# Editing a nanobody against a Bacteroidales HEPN domain-containing protein

The target was a HEPN domain-containing protein from Bacteroidales, possibly a single domain of it. The site was a largely helical surface that mixed hydrophobic side chains with lysines, beside a loop bearing an arginine and a phenylalanine.

Target sequence: MFKLKDNTLDLFQEGAKYLATLSKTLERKSRFDNDLLYSIAAMCCEKLFVALLSHYDEIAEHHMPVALYKQAAEVESDLTPEMQDTCRLINRFESICSLDGFGYKTPNDDELRRIILGLQDIHALVKSRVMDNG

Starting nanobody (VHH), 120 residues: QVQLQESGGGSVQAGGSLRLSCVASGSTSNIHVMDWYRQAPGKQRELVAGIMSNFITAYGDFVKGRFTISRDNAKNTVYLQMDSLKPEDTAVYYCAAEALTPDYTLRRYWGHGTQVTVSS

A model of the two together, with the target as the first chain:
């Protein structure tokens, strides 16, 4: 019990660190290229959903954003369709294309901006559960 | 507050190696990214390398595999291994850290710098 609650806050804080790095790119050029920023965004999404599930005493059964959303939606009624769209957008850029480097597998600047803004909304919800006991 | 102290700078012949260290102290638990920057006389400060707490790295284009950044999270220390040094690597090297604030933004802290001089 005690270890699960400690892990929840730690998971949330790791997701928050990733998001802060991503959010800076809305204002200025990042030291990370879009391929790395996508990887950070995917990890951010995973950490936020795993923290949310941990808050509800659930263990994440998947690491992919759409699957995490579906599992979380069974216990979290305030997840929105916009948050689901963010998860679908992240899933679309899954790095399965390592074989031939098909160029559209890395999000462009506009897609990355949409992902980051959506992650900010997810973060606000998860924060309200984990930090505010609300 | 985070304080950063660089060490390991000095003089070396071209083709040689140096290892820089930077130790963070103070409120270090929220440090997420640690970086090395450099500034040569008359030039703008430029990123050499950065490393996240999960060990994702980025390098400036001029590095071309000659430098390796690493970190030891238990010691709050970042390292820069510099191999195959060239005279154009002569600069003051600065450690930087980005830490998450209570309002979920990043604050950057800078070290004092350490001189690296590469003789031809």
């Amino acid at each position: 019990m005690f270890k699960l609650k400690d892990n929840t806050l730690d998971l949330f804080q790791e997701g928050a660190k990733y998001l802060a790095t991503l959010s800076k790119t809305l204002e200025r050029k990042s030291r990370f290229d879009n391929d790395l920023l996508y990887s950070i965004a995917a990890m951010c999404c995973e950490k936020l959903f795993v923290a949310l599930l941990s808050h509800y005493d659930e263990i994440a059964e998947h690491h992919m954003p759409v699957a995490l959303y579906k599992q979380a939606a069974e216990v979290e009624s305030d997840l929105t369709p916009e948050m689901q769209d963010t998860c679908r957008l992240i899933n679309r850029f899954e790095s399965i294309c390592s074989l031939d480097g098909f160029g559209y597998k890395t999000p462009n600047d506009d897609e990355l901006r949409r992902i980051i803004l959506g992650l900010q909304d997810i973060h606000a919800l998860v924060k309200s559960r984990v930090m505010d006991n609300g | 507050q985070v304080q950063l102290q660089e060490s390991g700078g000095g003089s070396v012949q071209a083709g040689g190696s140096l290892r820089l260290s930077c130790v963070a102290s103070g409120s270090t638990s929220n440090i997420h990214v640690m970086d090395w920057y450099r500034q040569a006389p008359g030039k703008q400060r430029e990123l050499v390398a950065g490393i996240m707490s999960n060990f994702i790295t980025a390098y400036g284009d001029f590095v071309k595999g000659r430098f390796t950044i690493s970190r030891d999270n238990a010691k709050n220390t970042v390292y820069l291994q510099m191999d195959s040094l060239k005279p154009e690597d002569t600069a003051v090297y600065y450690c930087a850290a980005e830490a998450l604030t209570p309002d979920y933004t990043l604050r950057r802290y800078w070290g004092h710098g350490t001189q690296v001089t590469v003789s031809s």

Every structure and binding effect described here was predicted by computation, not measured. Numbering is sequential along each chain and follows no antibody scheme.

In the starting model, the binder's CDR1 laid His32 against target Lys17 and Tyr18. Target Arg31 met binder Val33 and framework Leu47, and formed salt bridges with binder Asp35 and Glu98. CDR2 covered target Tyr18, Phe32, Ile40 and Met43, while CDR3 set Leu100, Tyr104 and Leu106 along the target's helical stretch from Phe12 to Lys24. Each mutant was built on the best design so far, called the working design.

## Asp35Tyr/Ile56Tyr/Tyr104Val

The Asp35Tyr/Ile56Tyr/Tyr104Val mutant's predicted grip on the target was far looser than before. Binder Asp35 had paired with target Arg31, Ile56 had touched target Met43, and Tyr104 had rested among target Phe12, Ala16, His123 and Lys127. The mutant could not be placed reliably. Losing the charge or the ring's reach could each have hurt, as could the added bulk at 56.

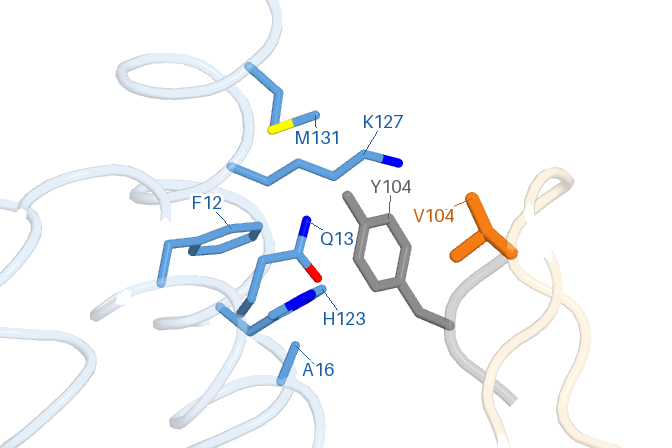
Tyr104Val laid onto the earlier pose, with the old side chain gray, the new one orange, and target residues including Phe12, Ala16 and His123 blue. Throughout, dashed lines are the polar contacts of just the one model drawn; some don't hold up in repeat predictions, and the text doesn't count them.

## Glu98Trp/Tyr104Ile

The Glu98Trp/Tyr104Ile edits severely compromised predicted affinity. Binder Glu98 had formed salt bridges with target Lys24 and Arg31, which tryptophan cannot make, and isoleucine replaced the flat ring at 104 with a shorter, branched group. No dependable pose emerged to show which change mattered more.

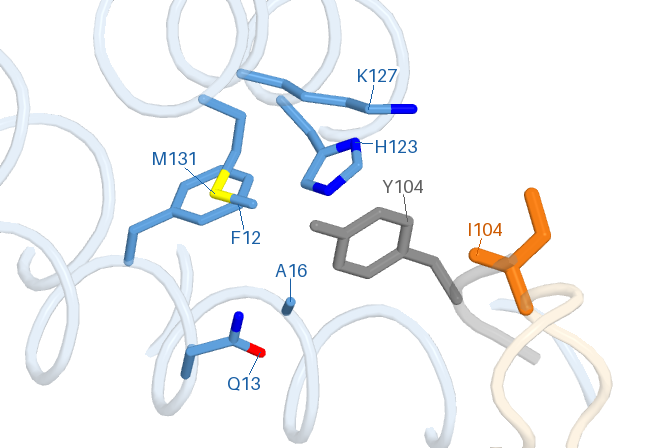
Tyr104Ile overlaid on the earlier pose, near target Phe12, Ala16, His123 and Lys127.

## Ile31Asp/Leu106Gln

Versus the working design, Ile31Asp/Leu106Gln was predicted to be much the weaker binder. Ile31 in CDR1 had only grazed target Lys17, whereas Leu106 in CDR3 had lain across target Ala20, Thr21 and Lys24. A polar amide on that largely aliphatic patch seemed the likelier problem, although the mutant's position was uncertain and the aspartate may have contributed.

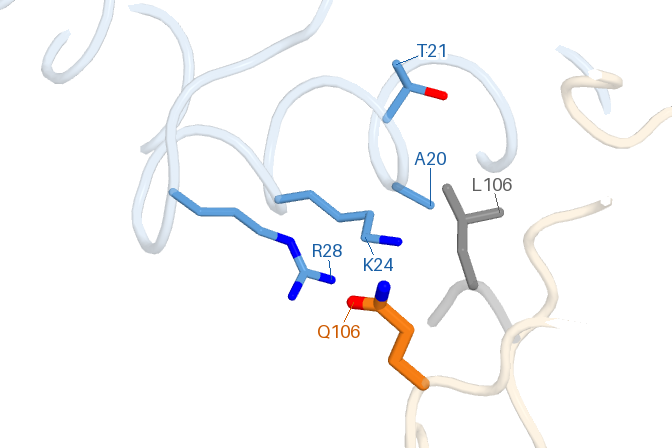
Leu106Gln superimposed on the earlier pose, beside target Ala20, Thr21 and Lys24.

## Tyr104Ser/Leu106Asp

Grafting Tyr104Ser/Leu106Asp onto the working design greatly loosened its modelled grip. These CDR3 side chains had covered neighbouring patches, around target Phe12 and Ala20 respectively. With no trustworthy complex to inspect, the natural inference was lost hydrophobic burial: serine covers little surface, and aspartate is costly to remove from water.

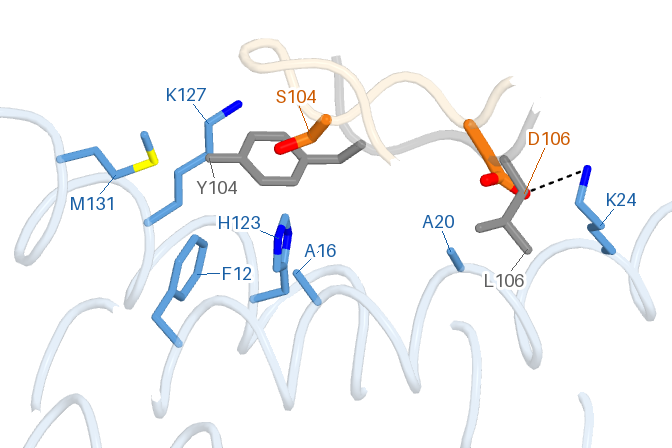
Tyr104Ser/Leu106Asp with target Phe12, Ala16, Ala20 and Lys24.

## Asn30Leu/Asp35Glu/Ala58Lys

Computed affinity after Asn30Leu/Asp35Glu/Ala58Lys stood far below that of the working design. Binder Asn30 had scarcely reached target Lys17, but Asp35 had engaged target Arg31 and Ala58 had sat against target Phe32. Glutamate kept the charge while extending its reach, and lysine brought bulk and positive charge toward the target's arginine-bearing loop. Either might explain why no convincing pose was found.

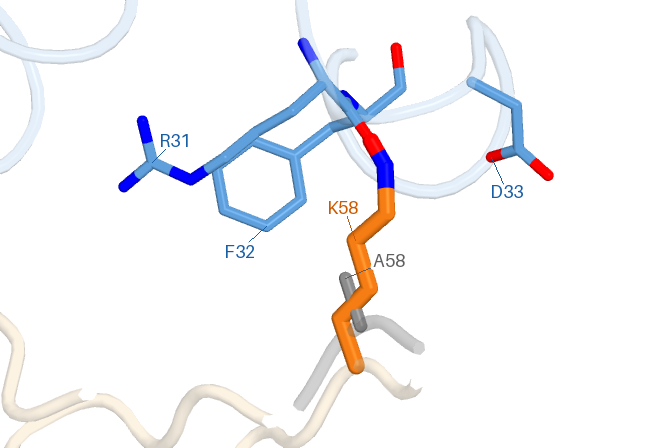
Ala58Lys beside target Arg31, Phe32 and Asp33.

## Ala58Leu/Leu100Ile

The binder with Ala58Leu/Leu100Ile was a far weaker predicted hit than the working design. Leucine may have been too large where Ala58 had met target Phe32. In CDR3, Leu100 had leaned on target Ala16 and Lys17, and isoleucine, which branches closer to the backbone, may have fitted less well. The new contacts were too uncertain to decide between these readings.

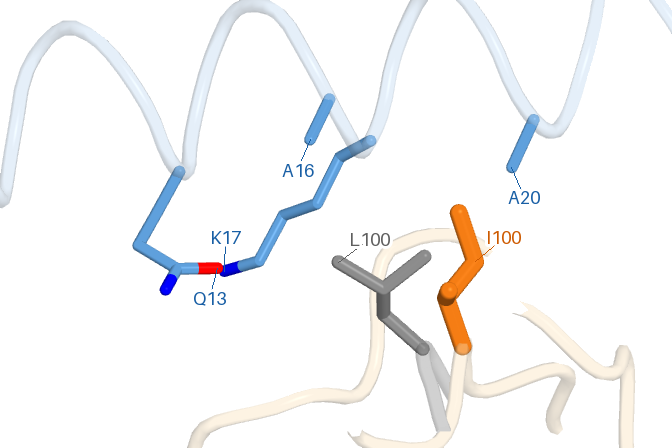
Leu100Ile laid onto the earlier pose, near target Ala16, Lys17 and Ala20.

## His32Phe/Met52Leu/Phe55Gly

The His32Phe/Met52Leu/Phe55Gly mutant's computed grip was much looser than before. Binder His32 had contacted target Lys17 and Tyr18, and Met52 had nestled against target Tyr18, Phe32 and Ile40. Phenylalanine removed the hydrogen-bonding capacity at binder position 32. Binder Phe55 had made no lasting contact, but glycine there could have made CDR2 too flexible. Without a reliable pose, the cause stayed open.

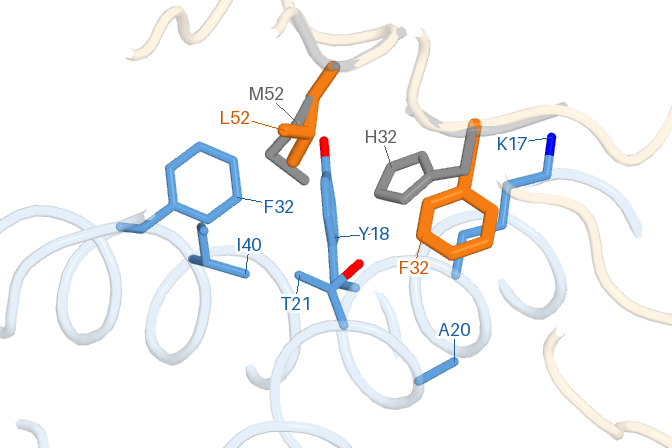
His32Phe and Met52Leu overlaid on the earlier pose, with target Lys17, Tyr18, Phe32 and Ile40.

## Ala58Phe/Leu106Phe

The Ala58Phe/Leu106Phe edits sharply reduced predicted affinity, and the binding geometry became uncertain. Both positions stayed hydrophobic, which pointed to shape as the problem. A rigid ring may not have fitted where the alanine had met target Phe32, or where the leucine had covered target Ala20, Thr21 and Lys24.

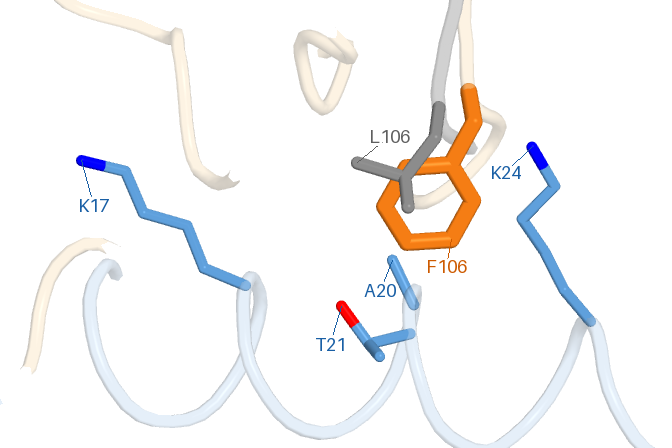
Leu106Phe superimposed on the earlier pose, beside target Ala20, Thr21 and Lys24.

## Ile31Leu/Val33Ile

Versus the working design, still the starting sequence, Ile31Leu/Val33Ile was predicted to be the stronger binder, and both edits were carried forward. Their own partners were unchanged: Leu31 brushed target Lys17 and Ile33 lay against target Arg31. Elsewhere, binder His32 gained a hydrogen bond to target Thr21, and Ile56 picked up target Leu36. Binder Asp35 lost its packing against target Arg31 but kept the salt bridge. The two conservative CDR1 edits may together have reseated the nanobody a little.

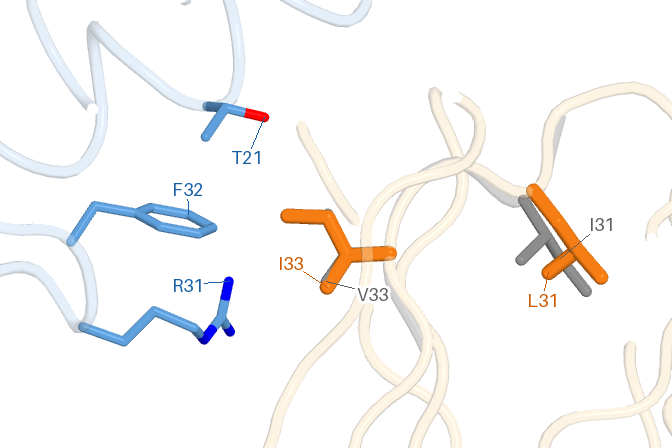
Ile31Leu/Val33Ile with target Thr21, Arg31 and Phe32.

## Ile56Val/Tyr104Met

Adding Ile56Val/Tyr104Met to the new working design greatly loosened its predicted grip. Valine shortened a CDR2 side chain that had reached target Leu36 and Met43. Methionine put a flexible chain where a ring had sat among target Phe12, Ala16, His123 and Lys127. No credible pose resulted, suggesting that hydrophobicity alone was insufficient at one or both positions.

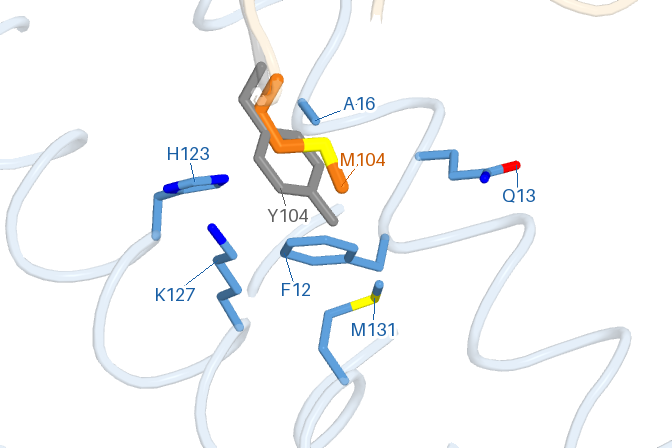
Tyr104Met near target Phe12, Ala16, His123 and Lys127.

## Tyr104Trp/Leu106Ser

Predicted affinity after Tyr104Trp/Leu106Ser fell far below that of the working design. Tryptophan kept an aromatic surface but may have been too big for the space by target Phe12 and His123. Serine gave up the leucine that had covered target Ala20 and Lys24, which alone might have sufficed. The complex was too poorly defined to tell.

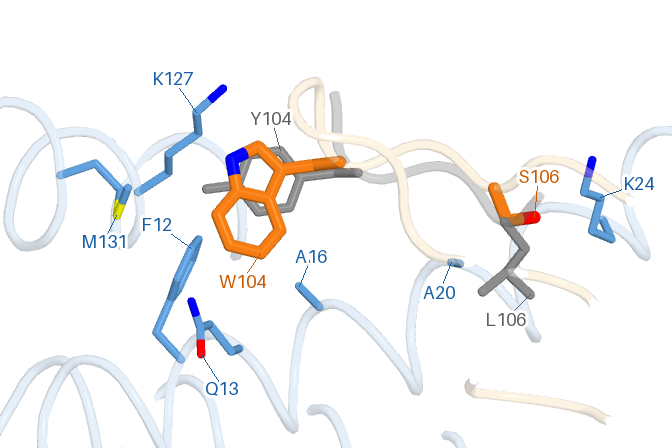
Tyr104Trp/Leu106Ser with target Phe12, Ala16, Ala20 and Lys24.

## Leu100Lys/Tyr104His

With Leu100Lys/Tyr104His, the binder was expected to be a much weaker hit than the working design. Leu100 had rested on target Ala16 and Lys17, so lysine there risked charge repulsion. Histidine offered a smaller, more polar ring to the patch around target Phe12. Both explanations remained conjecture, since the mutant had no well-defined placement.

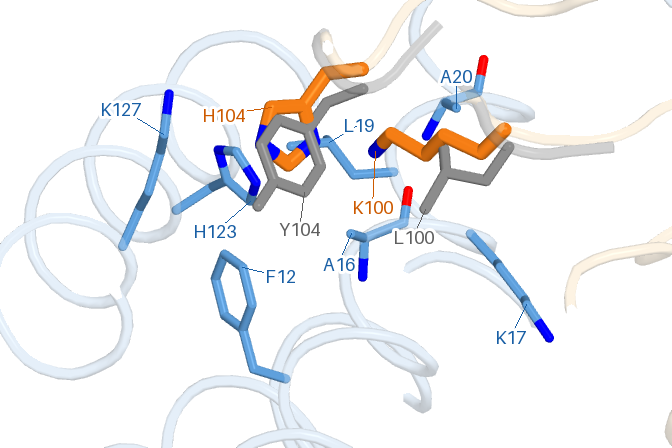
Leu100Lys/Tyr104His laid onto the earlier pose, near target Phe12, Ala16, Lys17 and His123.

## His32Gln/Tyr104Phe

The His32Gln/Tyr104Phe mutant's predicted grip was tighter than before, and it became the working design. Binder Phe104 kept the tyrosine's contacts with target Phe12, Ala16, His123 and Lys127 and added Met131. Dropping the hydroxyl plausibly let the same ring settle better against that nonpolar side chain.

Binder Gln32 stayed against target Lys17 and hydrogen-bonded to its backbone, while giving up the histidine's contact with target Tyr18 and bond to Thr21. The gain could not be assigned to either edit alone.

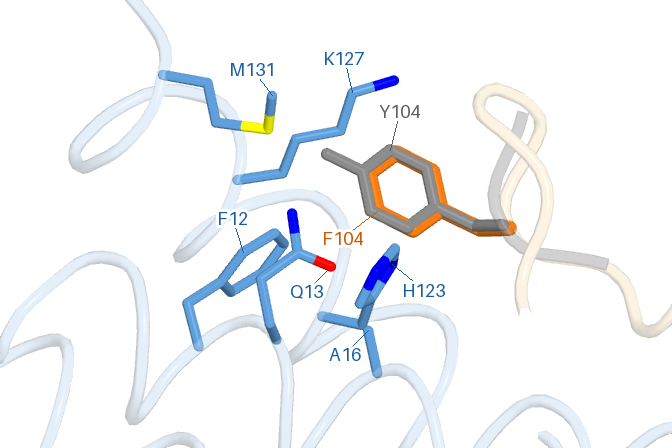
Tyr104Phe among target Phe12, Ala16, His123, Lys127 and Met131.

## Asn54Asp/Ala58Arg

The Asn54Asp/Ala58Arg edits badly compromised computed affinity and left no dependable pose. Binder Asn54 had both touched and hydrogen-bonded to target Tyr18, and aspartate exchanged its amide donor for a charge. Binder Ala58 had by then contacted target Arg31 as well as Phe32, so arginine there probably brought crowding and repulsion.

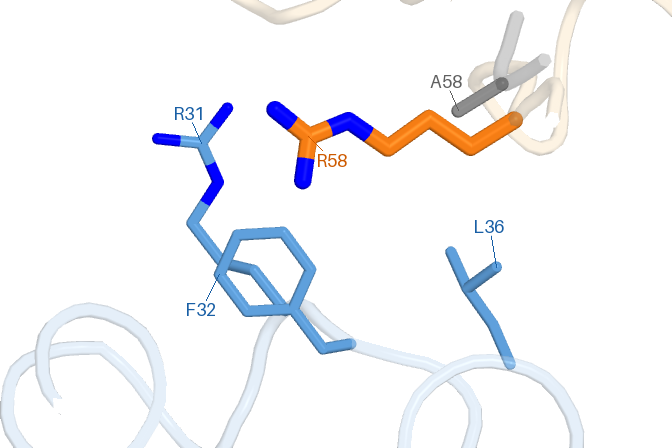
Ala58Arg beside target Arg31, Phe32 and Leu36.

## Gln32His/Met52Leu/Phe104Tyr

Versus the working design, Gln32His/Met52Leu/Phe104Tyr was predicted to be the weaker binder. Binder His32 recovered target Tyr18 and Thr21 but lost the bond to the Lys17 backbone, and Tyr104 no longer touched target Met131. Leu52 held target Phe32 and Ile40 without reaching Tyr18. Binder Ile56 also slipped off target Phe32, and Leu106 off target Thr21. Thinner packing could explain the decline, though the leucine's share was not separable from that of the reversions.

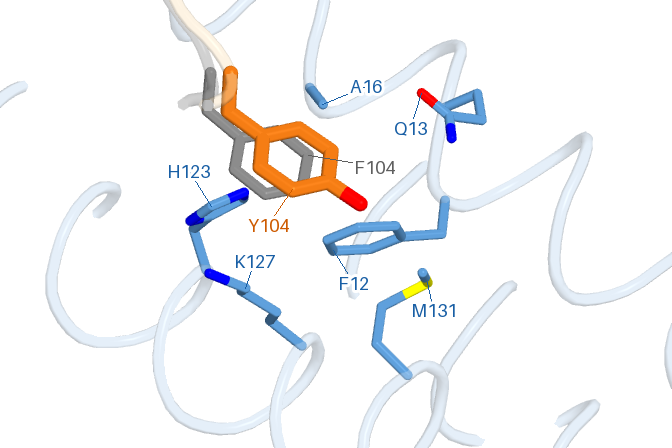
Phe104Tyr with target Phe12, His123, Lys127 and Met131.

## Met52Leu/Thr57Ala/Asp103Gly

Grafting Met52Leu/Thr57Ala/Asp103Gly onto the working design improved its predicted grip, and all three edits were kept. Leu52 again held target Phe32 and Ile40 and lost Tyr18. Ala57, like the threonine, only skimmed target Phe32 and Leu36, and binder position 103 had no persistent partner before or after. The contacts did not explain the gain. Glycine may have eased the CDR3 backbone next to Phe104, but no mutant tested it alone.

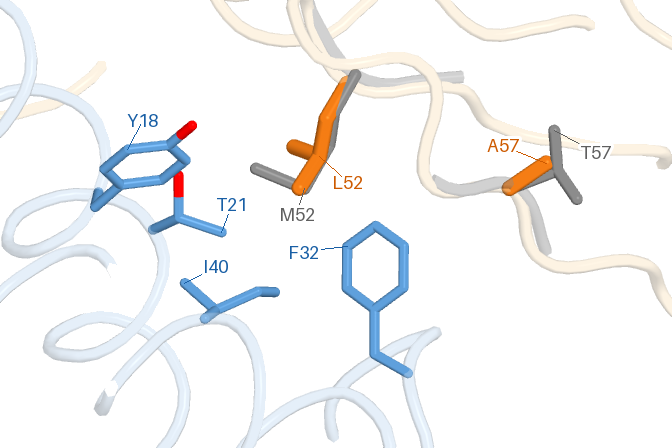
Met52Leu and Thr57Ala with target Tyr18, Phe32 and Ile40.

## Gln32His/Phe104Tyr

Predicted affinity after Gln32His/Phe104Tyr stood below that of the working design, so the edits were dropped. In this background, both glutamine and histidine bonded to target Thr21. Histidine added contact with target Tyr18 but lost the bond to the Lys17 backbone, and tyrosine again lost target Met131. This supported binder Gln32 and Phe104 as a pair, without separating their contributions.

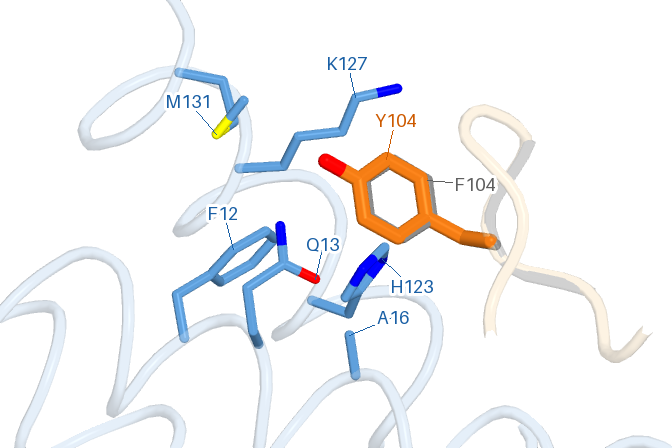
Phe104Tyr near target Phe12, Ala16, Lys127 and Met131.

## Ile31Leu/His32Gln/Val33Ile/Met52Leu/Thr57Ala/Asp103Gly/Tyr104Phe

The best design overall carried these seven edits. It was predicted to bind far better than the starting nanobody, and its interface was modelled with confidence.

Final sequence: QVQLQESGGGSVQAGGSLRLSCVASGSTSNLQIMDWYRQAPGKQRELVAGILSNFIAAYGDFVKGRFTISRDNAKNTVYLQMDSLKPEDTAVYYCAAEALTPGFTLRRYWGHGTQVTVSS

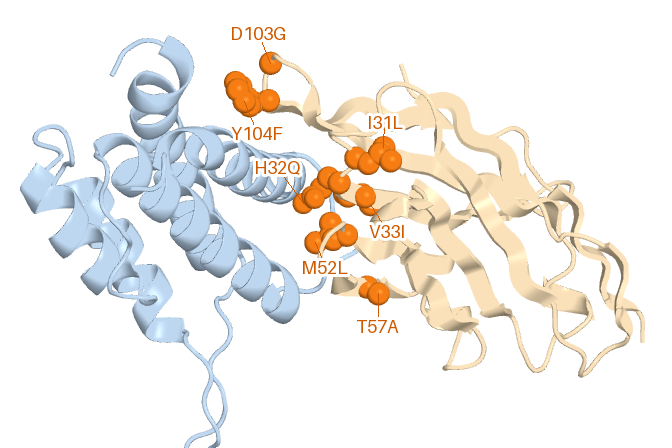
The whole final complex, with the target pale blue, the binder pale orange, and side chains that differ from the start as orange spheres.

## What the predictions favored

Along the target's helices, the predictions favored closely fitted hydrophobic side chains from CDR3: Leu100 on target Ala16 and Lys17, Leu106 on target Ala20 and Lys24, and Phe104 among target Phe12, Ala16, His123, Lys127 and Met131. Around target Arg31, Phe32, Leu36 and Ile40, they favored aliphatic residues, namely binder Ile33, Leu47, Leu52, Ile56 and the small Ala58.

The preferred polar contacts were acids facing the target's basic residues, with binder Asp35 on target Arg31 and Glu98 on target Lys24 and Arg31. Neutral amides supplied hydrogen bonds, from binder Gln32 to target Thr21 and the Lys17 backbone, and from binder Asn54 to target Tyr18. Binder Leu31 added a backbone hydrogen bond with target Lys17. Binder Arg108 remained near the like charges of target Lys24 and Arg31 and was never varied.

The predictions argued against mutants that altered the binder's acids at 35 or 98, enlarged Ala58, replaced Leu100 or Leu106, or put an aliphatic residue, serine, histidine or tryptophan at 104. Those edits always came with others, so each is a caution rather than an isolated effect. At the main contact positions, the favored designs made modest changes that preserved charge and approximate size.